# An antibody against an Archaeoglobus thiamine-binding protein

The target was a thiamine-binding protein domain-containing protein from Archaeoglobus fulgidus.

Target sequence: MIVEISAVPIGVGESLSSFVARVIEVLKEEGVNYSLGPMGTSFEVENFGRLAEILEKVDRALFEAGSPRNYYVIKIDNRAKGGRMADKVKAVEEKLK

Starting antibody Fv, numbered sequentially along each chain: VH: QVQLQESGPGLVKPSETLSLTCTVSGGSIRNYYWSWIRQPPGKGLEWIGYIDEGEITQYNPSLRSRVTISVDTSKNQFSLKLSSVTAADTAVYYCARLPFGYGSETSGIDIWGQGTMVTVSS VL: DIQMTQSPSSLSASVGDRVTITCQASQDIIIFLNWYQQKPGKAPKLLIYDASNLETGVPSRFSGSGSGTDFTFTISSLQPEDIATYYCQQMFFVPFTFGLGTKVDIK

The predicted pose of the binder on its target:
Amino acid sequence: MIVEISAVPIGVGESLSSFVARVIEVLKEEGVNYSLGPMGTSFEVENFGRLAEILEKVDRALFEAGSPRNYYVIKIDNRAKGGRMADKVKAVEEKLK
Amino acid sequence: QVQLQESGPGLVKPSETLSLTCTVSGGSIRNYYWSWIRQPPGKGLEWIGYIDEGEITQYNPSLRSRVTISVDTSKNQFSLKLSSVTAADTAVYYCARLPFGYGSETSGIDIWGQGTMVTVSS
Amino acid sequence: DIQMTQSPSSLSASVGDRVTITCQASQDIIIFLNWYQQKPGKAPKLLIYDASNLETGVPSRFSGSGSGTDFTFTISSLQPEDIATYYCQQMFFVPFTFGLGTKVDIK
């Protein structure tokens, strides 16, 4: 699934670059494929459990960096995989090409 | 019931250091952020800074070069020092509890001291 | 610094009147705005936090609304004990800035 996170430390100064760096450090340590954008940071994770682990680490890192309160905007694009029988047939057909 | 009490000299000479202490009673200084806020006579409120028990601090940029906030958890107190004062620093000084962090049900400044008047005069 | 522009600077109303005070932030502060009441010679008292949440023990005639840059504080039925100066305050970024206040009097 694809996730975009905007993590905003509340009650700190306007220079947010050190907090953004902490978020990026967590994503690097977790080994996720991420992209920093102007509206937030996007990354890929397998499931909601993994997302929850990453978010906990981000939250802890921001508090440790001196944020007294964290506000999150999180967008998730999660797509179901296809049916089991149809997916097996399609995968076999592609291997015969 | 948590209560805050400011203490310190009510009169400070120009160019000297204003020094105030806030004593916290009826609760622990831990798990909260503590703040100083001032109000010149007949004027609005100006936030000075905050600190927590781990000495994480933020200061108003307009005062940063002159201000130090400190915490003493063993005395359940936090303090303000403002150096090089002028008549513009004459105000009522409040200590206050910020609700940030652990277990707070509010996100505003819910507990204030009574305030102490500090006059900067020769 | 985030400037808080509060209107009106003062007002007079009769007991039972609906009173409305506005506060405008110089930039988007989401919901991180509080309202305080200050009576003469007393410390400010928190009434509303995070734009719309009533602090414990505060009478229900007080309310707040808004988000972004435009916020409203309302007293639904003004009482004699509500004579005070009211302040908005943002806690989005330091320095935590206050509006200049609205003095509310009874006619």

All structures and outcomes here came from computational prediction, and none was measured in an experiment.

## Light CDR3 and the heavy loops

The first mutant combined heavy Y33Q with light V94L. Heavy Tyr33 had rested on the target's Pro68, while light Val94 lay against target Val12 and shared a backbone hydrogen bond with it. In the prediction, the mutant seemed to bind less strongly than the starting design, which remained the incumbent.

The glutamine found no steady partner. The leucine kept the backbone bond and spread across target Gly11, Val12 and Gly13, but heavy Tyr50 lost its hydrogen bond to the Gly11 backbone. Either change could have been responsible.

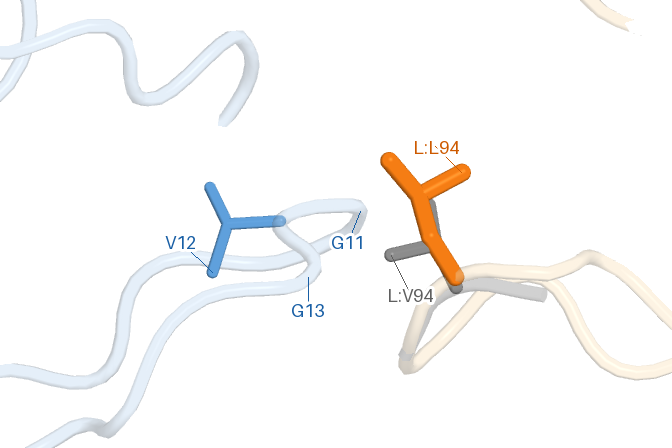
Light V94L beside target Gly11, Val12 and Gly13, with the old side chain in gray, the new one in orange and the target in blue. The close-ups each come from a single predicted structure, whose polar contacts are dashed; a bond that most other predictions lack is treated as absent in the text.

Light F96H replaced a phenylalanine that sat against the target's Gly11. With it, the modelled antibody held the target far less firmly, and no reliable pose emerged. Glycine has no side chain, so a flat, nonpolar ring can lie close to its backbone. The smaller, more polar histidine was probably a poor substitute.

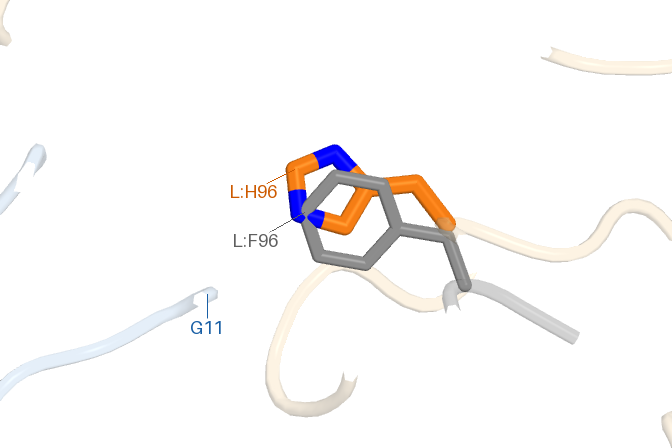
Light F96H near target Gly11.

Heavy S107Y/light F96A changed the same phenylalanine along with a serine that only grazed target Arg69. The pair was predicted to associate far less readily than the incumbent, again without a settled pose. Losing the ring over Gly11 might have been enough, though the bulky new tyrosine could also have contributed.

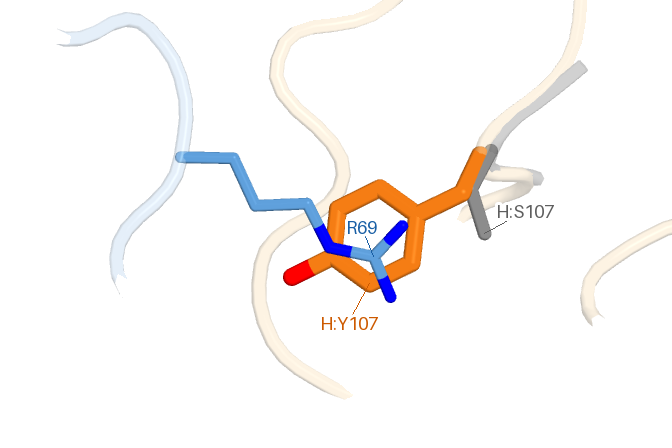
Heavy S107Y near target Arg69, overlaid on the earlier design's pose.

## Light CDR1 and the target's Val12

Light I31F changed an isoleucine that had no steady contact with the target. The prediction rated it as likely beneficial for binding, and it became the incumbent. The new ring lay against the target's Tyr71, joining light Ile30 and Phe32. Phenylalanine reaches farther than isoleucine, and it probably extended the hydrophobic cover over that tyrosine.

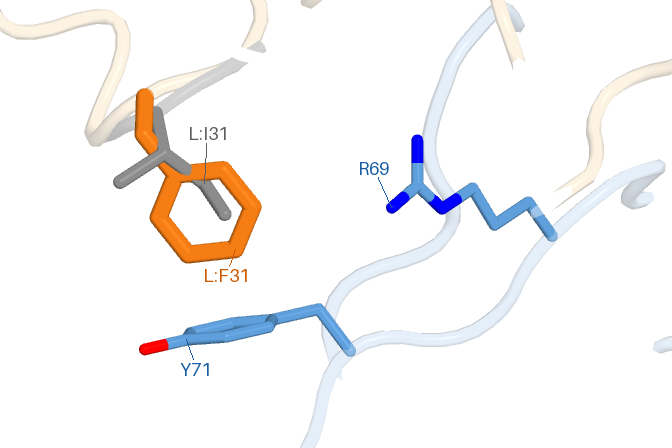
Light I31F with target Arg69 and Tyr71.

Light V94W put a tryptophan in place of the valine that touched and hydrogen-bonded to target Val12. With it in place, the antibody appeared in the model to underperform the incumbent by a wide margin.

The backbone bond survived and the ring reached target Gly13, but the neighbours shifted. Heavy Tyr50 lost its bond to target Gly11, heavy Ile56 left target Gly66, and light Phe93 moved from target Leu16 to Glu14. The extra bulk may have pushed the target away from heavy CDR2.

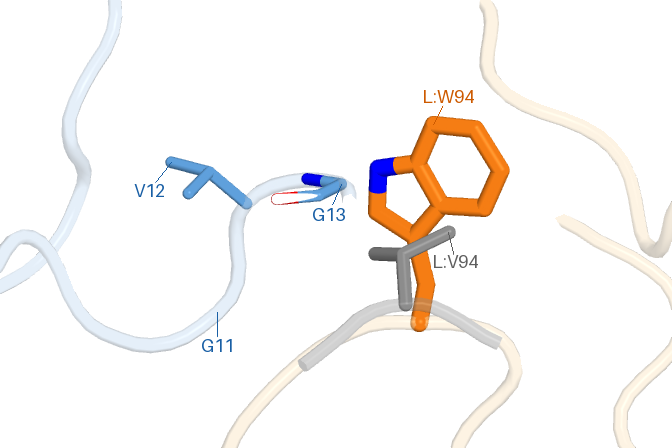
Light V94W beside target Gly11, Val12 and Gly13.

Heavy Y102F removed the hydroxyl from a tyrosine that brushed target Arg69. This mutant seemed, by computation, to bind about as strongly as the incumbent, and it was not kept. The phenylalanine made no lasting contact, suggesting that the hydroxyl had added little.

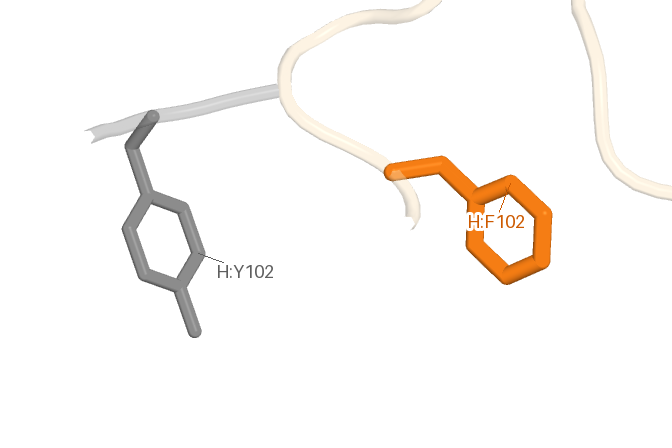
Heavy Y102F, with no target residue close enough to be drawn.

Heavy Q58D swapped a glutamine that lay against target Val12 for a shorter, charged residue. The resulting antibody was predicted to hold the target much less firmly. The aspartate hydrogen-bonded to the backbone of target Gly13, and heavy Phe100 gained contact with target Arg69, but the packing on Val12 was gone. One new bond may not have repaid the cost of shielding a charge from water beside a hydrophobic residue.

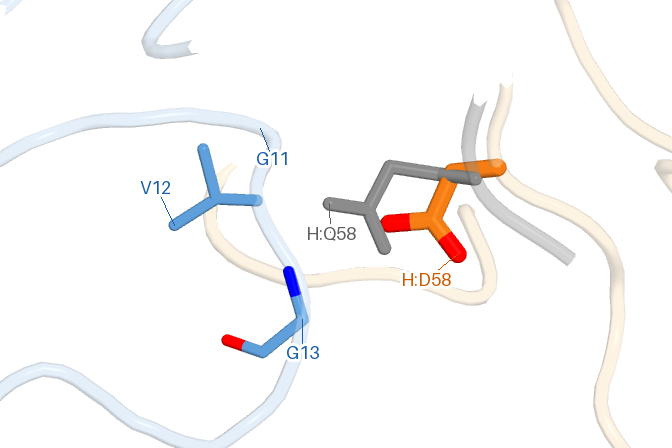
Heavy Q58D with target Gly11, Val12 and Gly13.

## The CDR3 loops and their neighbours

Heavy F100Q/G101R changed a phenylalanine resting on target Gly11 and Pro68, and a glycine at the fringe of target Arg69. Its computed association was weaker than the incumbent's.

The glutamine had no steady contact, and the arginine only skimmed target Phe63 and Pro68. Heavy Tyr102 picked up target Phe63, while light Phe92 lost target Val8. Aromatic rings pack well on proline, so losing one was a plausible cause, although replacing a flexible glycine could also have reshaped the loop.

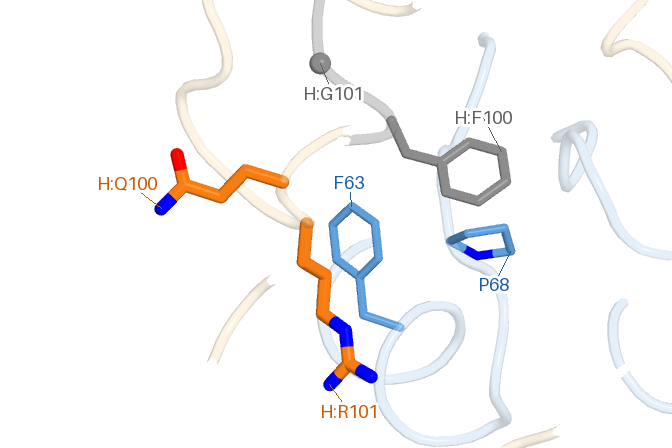
Heavy F100Q/G101R with target Phe63 and Pro68.

Heavy Y102R/light F93Q replaced the tyrosine that brushed target Arg69 and a phenylalanine that touched target Leu16. Together, the changes were predicted to benefit binding, and both joined light I31F in the new incumbent.

The glutamine lay against target Glu14, a reasonable neighbour for a polar side chain, while the arginine had no steady partner. These contacts did not clearly explain the gain, and neither change was tested alone.

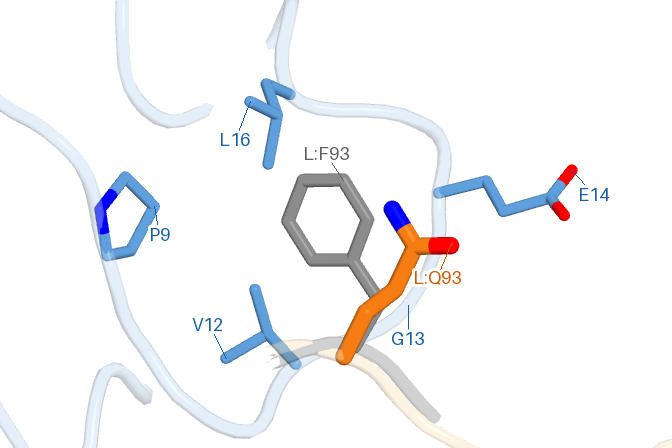
Light F93Q with target Pro9, Val12, Gly13, Glu14 and Leu16.

Light V94R placed a long, charged side chain at the valine facing target Val12. The modelled antibody appeared to fall short of the incumbent.

The arginine kept both contacts with Val12 and added a hydrogen bond to the backbone of target Gly11, which heavy Phe100 now also touched. Heavy Tyr50, however, lost its own bond to Gly11, as it had in the leucine and tryptophan mutants. Anything larger than valine may have crowded this spot.

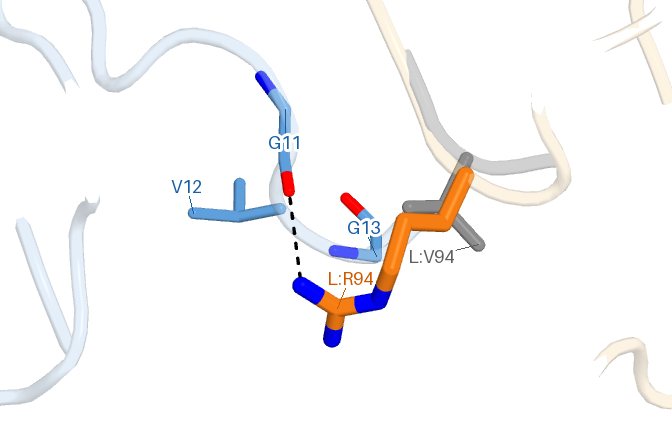
Light V94R beside target Gly11, Val12 and Gly13.

Light F31K/F96Y altered two rings, one on target Tyr71 and the other on target Gly11. Predicted binding was far weaker than the incumbent's, and the model could not place the antibody with confidence. Lysine put a charge in the hydrophobic cluster, while tyrosine added a hydroxyl where there may have been no room for one. Their effects could not be separated.

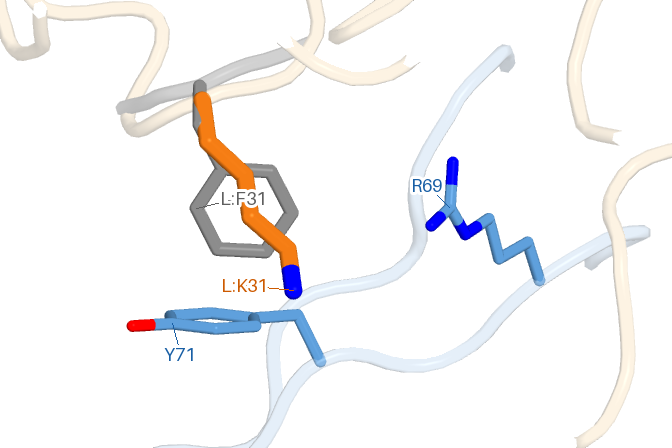
Light F31K near target Arg69 and Tyr71, overlaid on the earlier design's pose.

Light M91E changed a methionine in slight contact with target Ile10 and Gly11. With it, the antibody was expected to hold the target about as firmly as before, and the incumbent stayed. The glutamate kept those slight contacts and edged toward target Arg69 without forming a salt bridge. Heavy Ser107 lost a hydrogen bond it had been making to that arginine, which may have offset any charge attraction.

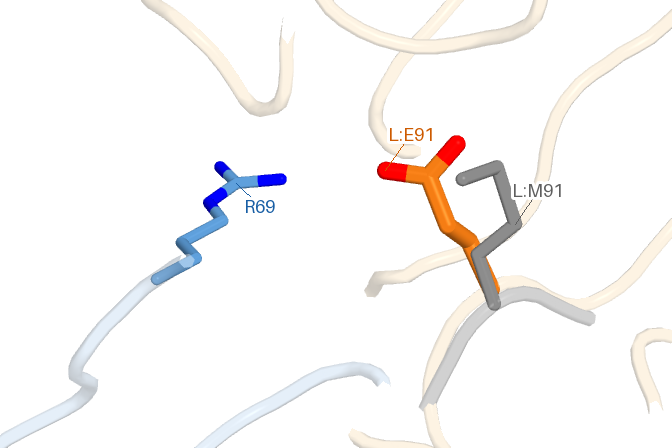
Light M91E near target Arg69.

## Around the target's Tyr71, Gly11 and Pro68

Light I30T/F31L changed two residues that both lay on target Tyr71. In the prediction, this mutant associated less readily than the incumbent. The threonine still touched Tyr71, but the leucine did not. That fitted the idea that light position 31 needed the reach of a ring, though the smaller, more polar threonine may have shared the blame.

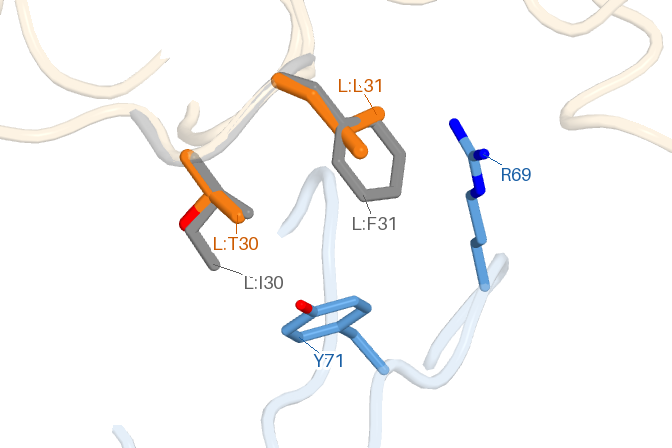
Light I30T/F31L with target Arg69 and Tyr71.

Heavy Y50N shortened the residue that hydrogen-bonded to the backbone of target Gly11. The model rated this as likely detrimental to binding. The asparagine made no steady contact, presumably because it was too short. Heavy Gln58 took over the bond and heavy Phe100 settled on Gly11, but light Gln93 lost target Glu14. The rearrangement apparently did not make up for the tyrosine.

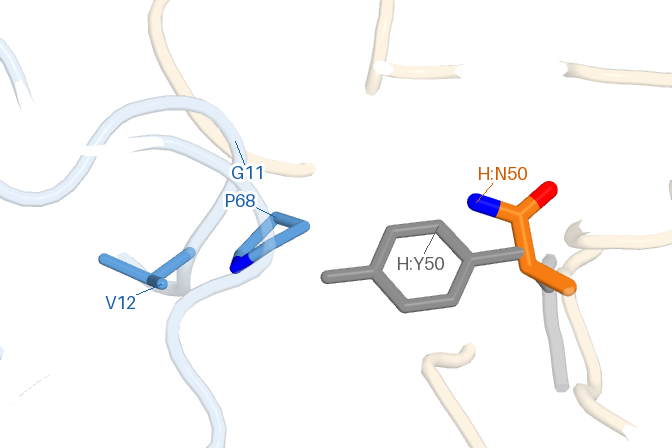
Heavy Y50N with target Gly11, Val12 and Pro68.

Light I30N/F32N replaced the isoleucine on target Tyr71 and a phenylalanine that spanned target Ile10, Arg69 and Tyr71. The computed result fell far below the incumbent, with no dependable pose. Two small amides probably could not replace so much nonpolar surface.

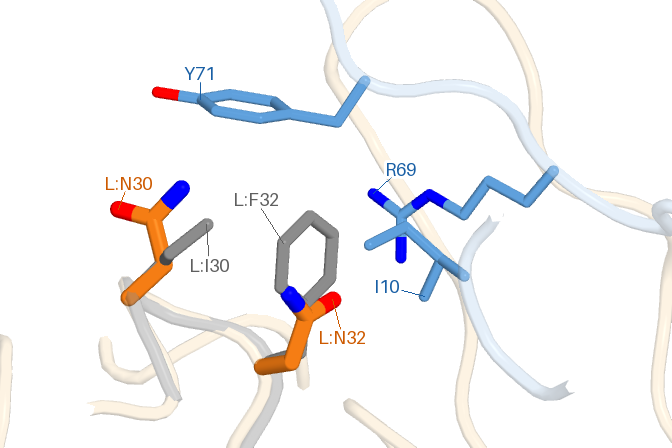
Light I30N/F32N near target Ile10, Arg69 and Tyr71, overlaid on the earlier design's pose.

Light F32R changed that three-way contact alone. This mutant seemed in the prediction to bind far less strongly, and its position on the target was also uncertain. Besides removing the ring, it would have placed a positive charge beside the target's Arg69, so both poor packing and repulsion were plausible.

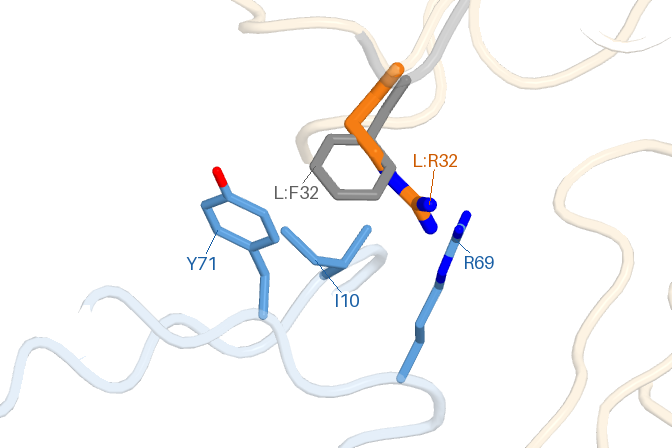
Light F32R near target Ile10, Arg69 and Tyr71, overlaid on the earlier design's pose.

Heavy F100L traded the ring then lying on target Pro68 and Arg69 for a smaller hydrophobic side chain. With it, the modelled antibody held the target less firmly than the incumbent. The leucine kept Pro68 but lost Arg69, suggesting that the breadth of the aromatic face mattered as well as its hydrophobicity.

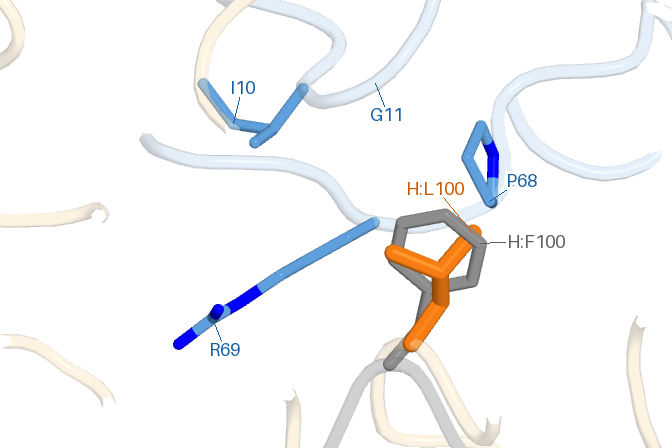
Heavy F100L with target Ile10, Gly11, Pro68 and Arg69.

## What the target asks of a binder

The best design carried light I31F/F93Q and heavy Y102R. It was predicted to bind far better than the starting antibody, with moderate confidence in the modelled interface.

Final sequence: VH: QVQLQESGPGLVKPSETLSLTCTVSGGSIRNYYWSWIRQPPGKGLEWIGYIDEGEITQYNPSLRSRVTISVDTSKNQFSLKLSSVTAADTAVYYCARLPFGRGSETSGIDIWGQGTMVTVSS VL: DIQMTQSPSSLSASVGDRVTITCQASQDIIFFLNWYQQKPGKAPKLLIYDASNLETGVPSRFSGSGSGTDFTFTISSLQPEDIATYYCQQMFQVPFTFGLGTKVDIK

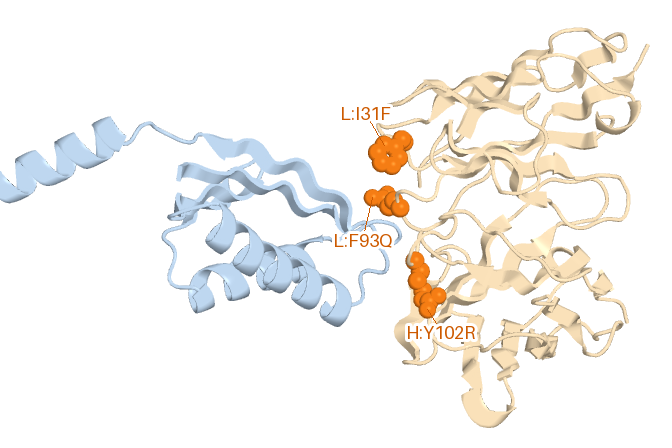
The final complex, with the target in pale blue, the antibody in pale orange and the changed side chains as orange spheres.

The predictions favored nonpolar, mostly aromatic cover over the target's Ile10, Pro68 and Tyr71. That meant phenylalanines at light 31, light 32 and heavy 100, supported by light Ile30 and heavy Tyr33. Light Phe92, on target Val8 and Ile10, and light Asp50, in a salt bridge with target Arg69, also carried the interface, though neither was varied.

Along the target's Gly11 to Gly13 loop, the models favored a close fit and backbone hydrogen bonds. They preferred phenylalanine at light 96, a compact valine at light 94, a tyrosine at heavy 50 long enough to reach Gly11, and a neutral glutamine at heavy 58. Light 91 and heavy 102 were more tolerant, and glutamine at light 93 was favored together with arginine at heavy 102.

The predictions argued against extra bulk at light 94, a negative charge at heavy 58, and aliphatic, polar or charged replacements for the central rings. New contacts were a poor guide when they came at the expense of existing ones.